The site posed a problem of mixed chemistry: a binder had to cover a helical surface of methionine, leucine, isoleucine and tyrosine side chains while accommodating the charged groups among them. The target was an aspartyl-phosphate phosphatase of the Spo0E family, from Bacillaceae. All structures and changes in binding described here were computed, not measured.

Target sequence: MTTGTSLEIQIEQLRKKMYHAYENNESYDHIIKISQKLDDLLNKLDNLKKTHKLNEKSGGRLYR

Starting minibinder, 90 residues: SNEKEKKLKELKAAAKELEKMAKEKAEKSGEDVELIVDMLKFYKRILKDFEEKVNEVKKTGEDDDTVKELEAFAKTLVLIAKTIRKEINL

Modelled complex:
């Protein structure tokens, strides 16, 4: 089960992994793959925030 | 060669743009931008290494392995900048 908080933790862990990979002279291909995973998780977080805003507007639908 | 220098210039400009955006986010929202600043420091560190490699290649010439390394550097920086931009806009 993935929530906004869970995604934020995964993003933080990947960020630290990316820093570690660079510091240890890992291949750029590996750093690129981590960066692409980060992009995917950030897209998911953004979509969750956008869906939450839409649901807030719909759930708090005006009555007037 | 000129293409790589143009790319380096673009990546330096991206750093300045992202710093401005992060500062604006901190001022407008009052949010802690420490994680964004850390990623910008990371970006700038890789950018410095990329610049050094570009300068080294200008002196010694290019071969296939060097070109691939520079392309991987640039791709890495583009992806990190994209990540920072998304973090700022969340």
């Amino acid at each position: 089960m993935t929530t906004g908080t869970s995604l934020e933790i995964q993003i933080e862990q990947l960020r630290k992994k990316m820093y570690h990979a660079y510091e240890n002279n890992e291949s750029y291909d590996h750093i690129i793959k981590i960066s692409q995973k980060l992009d995917d998780l950030l897209n998911k977080l953004d979509n969750l925030k956008k869906t939450h805003k839409l649901n807030e507007k719909s759930g708090g639908r005006l009555y007037r | 060669s000129n293409e790589k220098e143009k790319k380096l210039k673009e990546l330096k400009a991206a750093a300045k743009e992202l710093e401005k955006m992060a500062k604006e986010k901190a001022e407008k929202s009052g949010e802690d931008v420490e994680l964004i600043v850390d990623m910008l420091k990371f970006y700038k560190r890789i950018l410095k290494d990329f610049e050094e490699k570009v300068n080294e290649v200008k002196k010694t010439g290019e071969d296939d392995d060097t070109v691939k390394e520079l392309e991987a550097f640039a791709k890495t920086l583009v992806l990190i900048a994209k990540t920072i931009r998304k973090e700022i806009n969340l």

The first trial put tyrosine in place of binder Asp49, which hydrogen-bonded to target Tyr22, and valine in place of Lys75, which lay against target Ile32. This variant was predicted to bind far worse than the start, which remained the incumbent. It could not be placed reliably on the target. A bulky ring may have disrupted the polar contact with Tyr22, but neither mutation was tested alone.

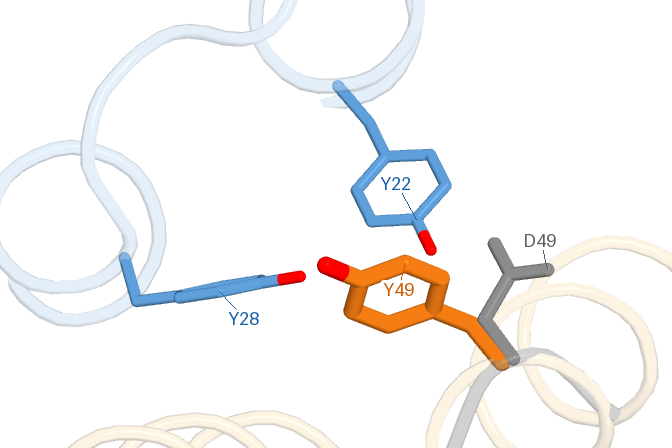
Tyrosine in place of Asp49, overlaid on the earlier pose near target Tyr22 and Tyr28, with the old side chain gray, the new one orange and target residues blue. The close-ups each come from a single predicted structure, whose polar contacts are dashed; the text goes by what most predictions agree on, which may be fewer bonds.

Next came alanine in place of binder Thr76, which grazed target Tyr28, Ile31 and Ile32. With alanine installed, the design was a superior binder in prediction and became the incumbent. Ala76 brushed the same residues, while binder Ile46 gained contact with target Tyr28 and binder Leu90 lost target Leu45. Alanine favors helices, and its small size may have let the binder settle closer.

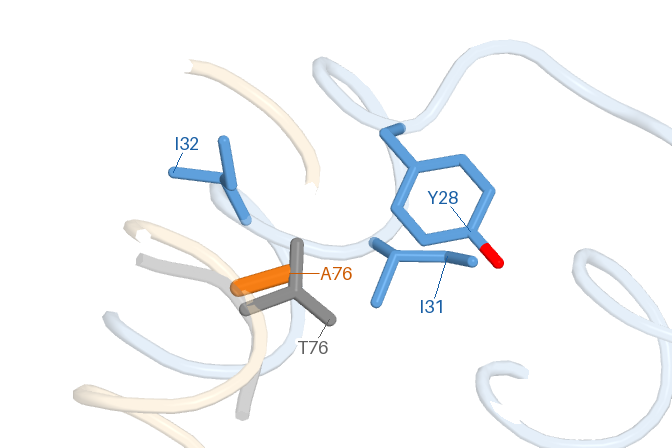
Alanine in place of Thr76, with target Tyr28, Ile31 and Ile32.

The third trial combined alanine in place of binder Ile80, which lightly touched target Met18, Ile31 and Ser35, with arginine in place of Lys82, which leaned on target Asp39 and formed a salt bridge with it. Relative to the incumbent, predicted binding deteriorated sharply, and the pair was dropped. Ala80 made no lasting target contact, and Arg82 kept only the salt bridge. A cavity left by the isoleucine was a plausible cause, though arginine may have contributed.

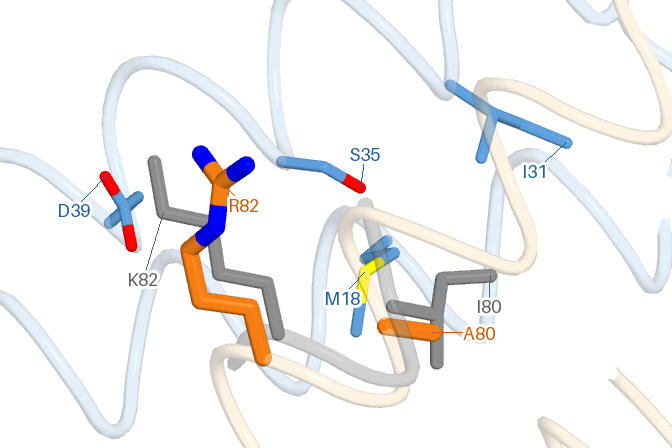
Alanine in place of Ile80 and arginine in place of Lys82, with target Met18, Ile31, Ser35 and Asp39.

Alanine in place of binder Leu35, which rested on target Arg15, was paired with isoleucine in place of Thr83, which met target Leu38 and Leu42. The variant was predicted to bind better, and both mutations were carried forward. Ala35 only skimmed target Arg15 and Tyr19, while Ile83 kept both leucines and added target Ser35. A nonpolar side chain probably suited those leucines better than a hydroxyl, but the gain belonged to the pair.

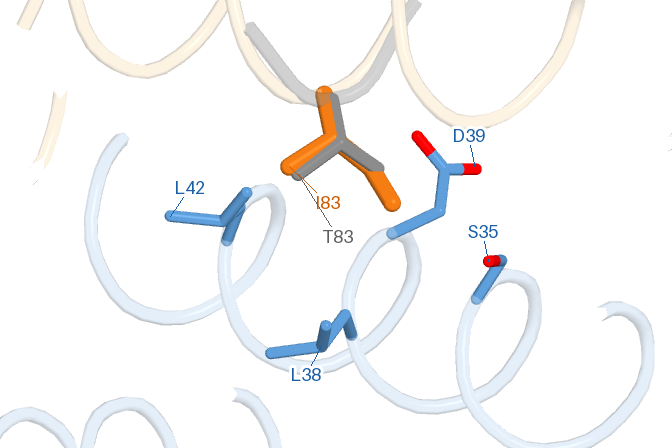
Isoleucine in place of Thr83, with target Ser35, Leu38, Asp39 and Leu42.

The fifth trial put tyrosine in place of Leu90, the binder's terminal residue, which in the incumbent touched target Leu45 and Asp46. With tyrosine installed, the design was modelled as an inferior binder, so leucine stayed. Tyr90 kept Asp46 and hydrogen-bonded to the backbone of target Leu42, but lost Leu45. The new bond perhaps failed to repay the lost nonpolar contact.

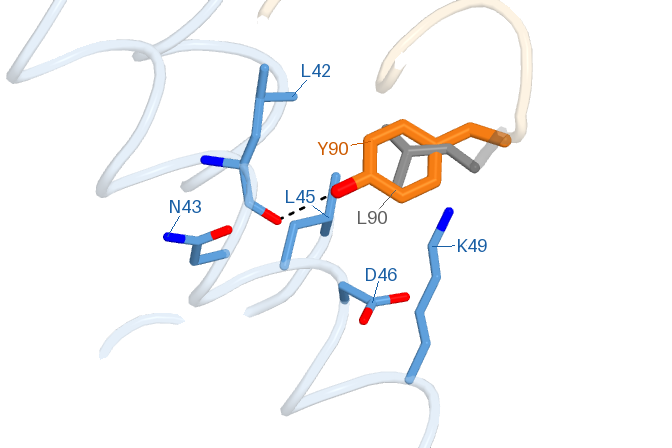
Tyrosine in place of Leu90, with target Leu42, Leu45 and Asp46.

Lysine in place of binder Arg45 changed a residue that lay along target Tyr22 and formed a salt bridge with target Glu23. Against the incumbent, computed binding persisted essentially unchanged, and arginine was retained. Lys45 made both contacts, suggesting that either long, positive side chain could serve.

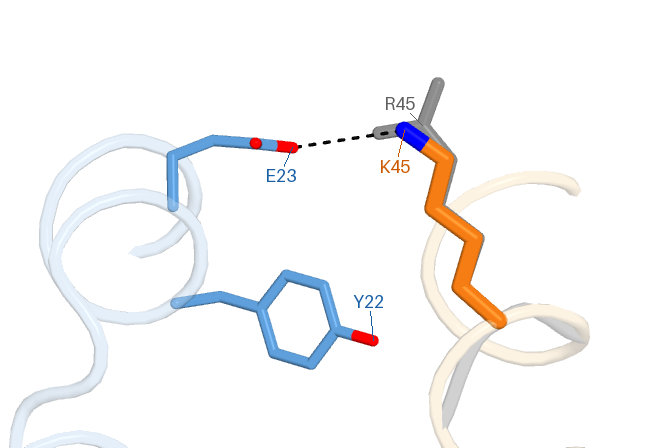
Lysine in place of Arg45, with target Tyr22 and Glu23.

The seventh trial put glutamine in place of binder Lys86, which engaged the target through a salt bridge to Asp39, a hydrogen bond to Asn43 and contact with Leu42. This variant was expected to bind about as well and was not adopted. Gln86 hydrogen-bonded to Asp39 and Asn43 and still touched Leu42, so neutral hydrogen bonding apparently could replace the charge pair.

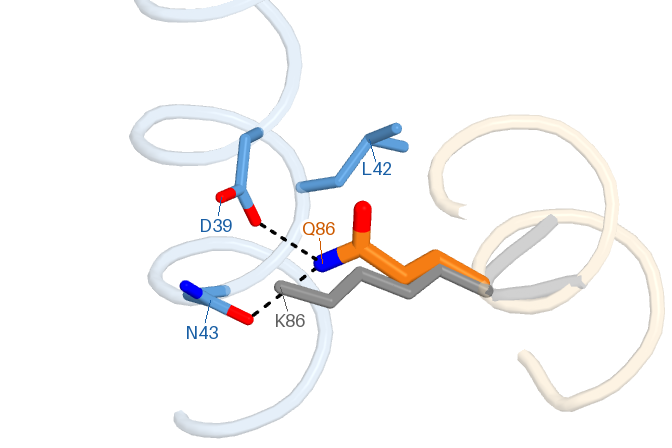
Glutamine in place of Lys86, with target Asp39, Leu42 and Asn43.

Methionine in place of binder Phe73 altered the side chain resting against target Tyr28. With methionine installed, the design was predicted to be a superior binder and became the incumbent. Met73 still met Tyr28, while binder Ala76 lost its contact with that ring. A flexible chain may have fitted the tyrosine more comfortably, although the contacts alone did not explain the gain.

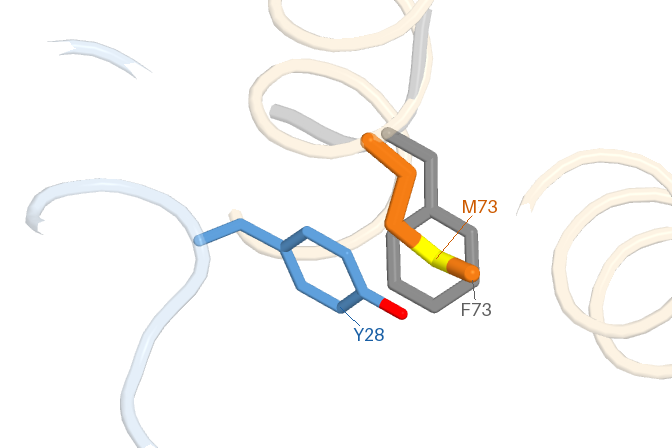
Methionine in place of Phe73, with target Tyr28.

The ninth trial tested asparagine in place of binder Lys75, which lay against target Ile32. Relative to the incumbent, predicted binding held about level, and lysine stayed. The shorter Asn75 scarcely reached Ile32, implying that this contact contributed little.

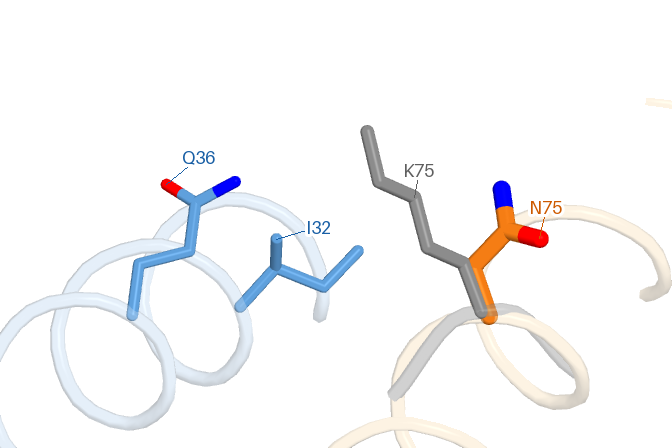
Asparagine in place of Lys75, with target Ile32 and Gln36.

Serine in place of binder Asp63 changed a loop residue with no persistent target contact. The variant was predicted to bind about the same and was set aside. Ser63 also stayed clear of the target, presumably too distant for the lost charge to matter.

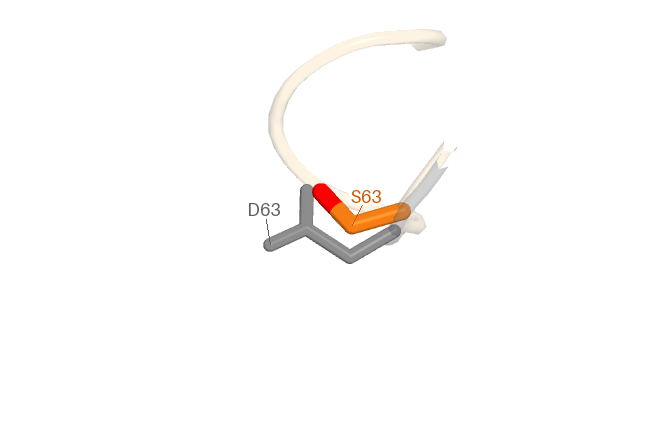
Serine in place of Asp63, with no target residue near enough to show.

The eleventh trial joined methionine in place of binder Leu18, which lay off the interface, with aspartate in place of binder Met39, which touched target Arg15 and Tyr19 and made a backbone hydrogen bond to the latter. With both installed, the design was an equivalent binder in prediction, and neither was kept. The new methionine made no stable target contact. The aspartate retained the backbone bond and added a salt bridge to Arg15 and another hydrogen bond to Tyr19, which binder Asp38 now also engaged. These polar gains may merely have offset the cost of removing water from a charged group.

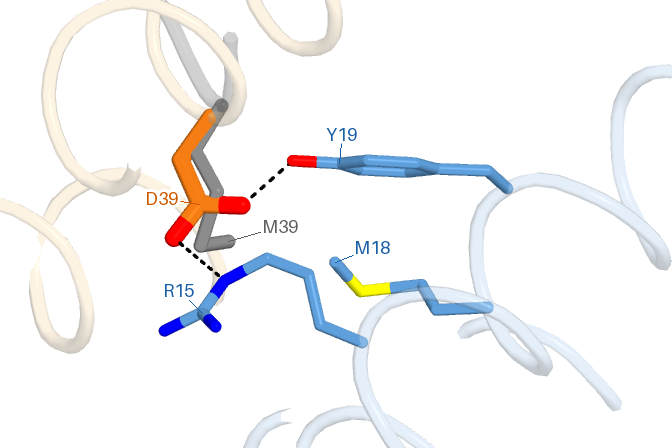
Aspartate in place of binder Met39, with target Arg15, Met18 and Tyr19.

Phenylalanine in place of Lys4 changed a position on the binder's first helix that did not engage the target. Modelled binding remained close to that of the incumbent, which was retained. Phe4 found no target partner either, the likely reason it made no difference.

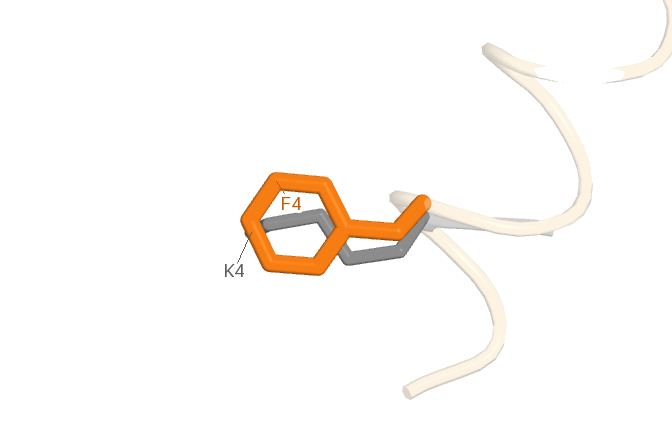
Phenylalanine in place of Lys4, with no target residue near enough to show.

The thirteenth trial put leucine in place of binder Lys75, the neighbor of target Ile32. This variant was computed to bind about as well and was not carried forward. Leu75 preserved the contact. Together with the asparagine result, this suggested a tolerant position where extra hydrophobicity earned little.

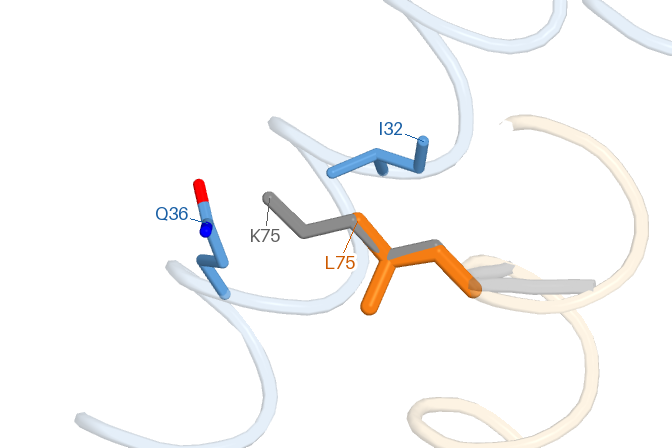
Leucine in place of Lys75, with target Ile32 and Gln36.

Valine in place of binder Ile46, which touched target Tyr22 and Tyr28, came with methionine in place of Glu87, which formed a salt bridge with target Arg15 and touched target Leu42. With these installed, the design was predicted to be an equivalent binder, and the incumbent stood. Val46 kept both tyrosines, and Met87 lay against Arg15 and Leu42 without the salt bridge. Binder Met39 lost its backbone bond to target Tyr19, while binder Asp49 settled against Tyr22. New packing may have balanced the polar losses.

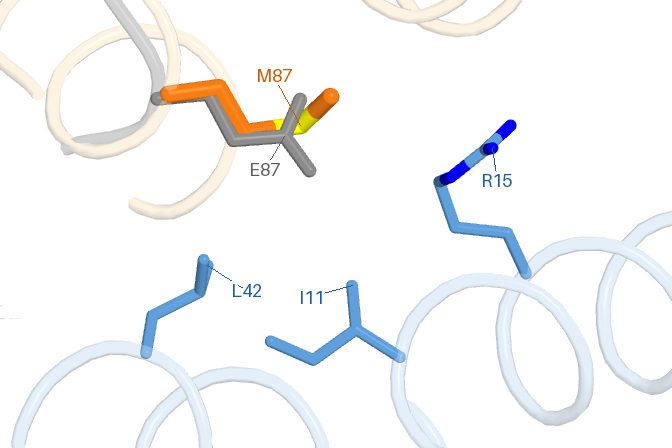
Methionine in place of Glu87, with target Ile11, Arg15 and Leu42.

The fifteenth trial put alanine in place of binder Leu79, which covered target Ile32 and Ser35, and valine in place of Ile83, which met target Ser35, Leu38 and Leu42. Relative to the incumbent, expected binding was about unchanged, and the pair was left out. Ala79 only grazed Ser35 and Val83 lost Leu42, but binder Phe42 reached target Ile31, and binder Ala76 pressed against target Tyr28 and Ile32. The helices may have shifted to compensate for the smaller side chains.

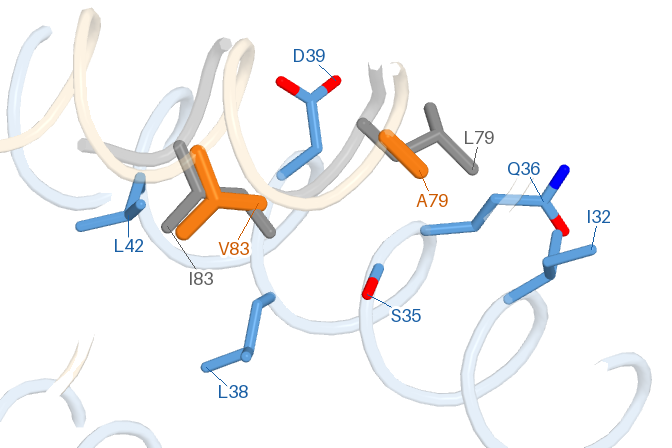
Alanine in place of Leu79 and valine in place of Ile83, with target Ile32, Ser35, Leu38 and Leu42.

Arginine in place of binder Ile83 again changed the residue facing target Ser35, Leu38 and Leu42. The variant was predicted to bind far worse, so isoleucine stayed. Arg83 kept both leucines, hydrogen-bonded to Ser35 and formed a salt bridge with target Asp39. However, binder Met39, Leu79 and Lys82 lost their packing against target Tyr19, Ser35 and Asp39, respectively. Forcing a large, charged group against the leucines probably cost more than its new bonds returned.

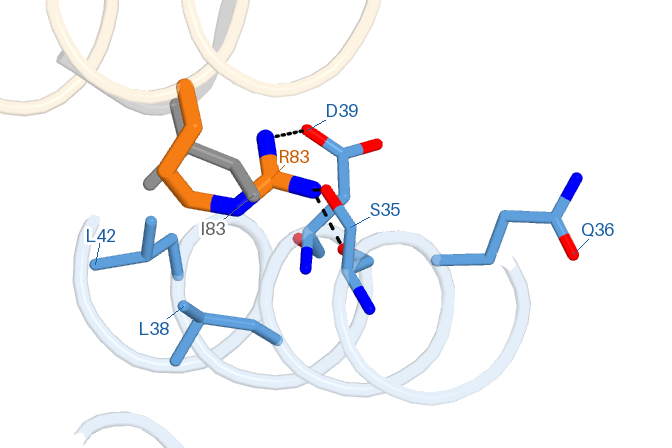
Arginine in place of Ile83, with target Ser35, Leu38, Asp39 and Leu42.

The best design overall carried alanine in place of Leu35, methionine in place of Phe73, alanine in place of Thr76 and isoleucine in place of Thr83. It was predicted to bind far better than the start, with a confidently modelled interface.

Its sequence: SNEKEKKLKELKAAAKELEKMAKEKAEKSGEDVEAIVDMLKFYKRILKDFEEKVNEVKKTGEDDDTVKELEAMAKALVLIAKIIRKEINL

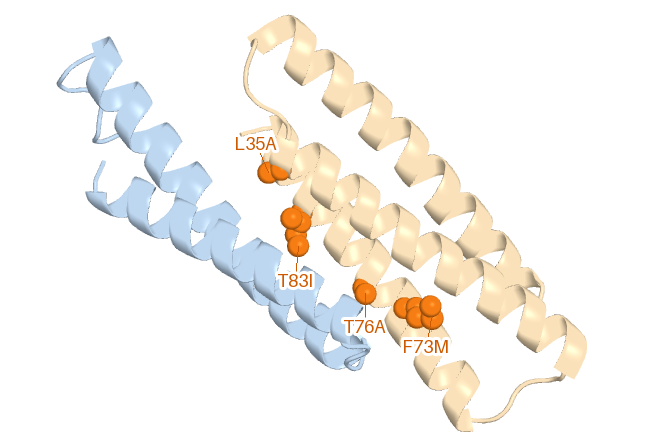
The final complex, with the target pale blue, the binder pale orange and side chains that differ from the start as orange spheres.

The predictions favored a nonpolar center with polar partners around it. On the binder's second helix, Met39, Phe42 and Ile46 covered target Met18, Tyr19, Tyr22 and Tyr28. On its third helix, the preferred residues were a flexible methionine at 73 against target Tyr28, a small alanine at 76 and, alongside Ala35, a branched nonpolar residue at 83 facing target Leu38 and Leu42. Around them, binder Asp49 bonded to target Tyr22, Lys82 and Lys86 paired with target Asp39, and Glu87 paired with target Arg15.

Binder positions 45, 75 and 86 tolerated the alternatives tried singly, and mutations away from the interface brought no predicted gain. The predictions argued against arginine at 83, tyrosine at 90, and the pairings of Tyr49 with Val75 and Ala80 with Arg82. Added hydrogen bonds and salt bridges did not improve predicted binding where they came at the expense of existing packing.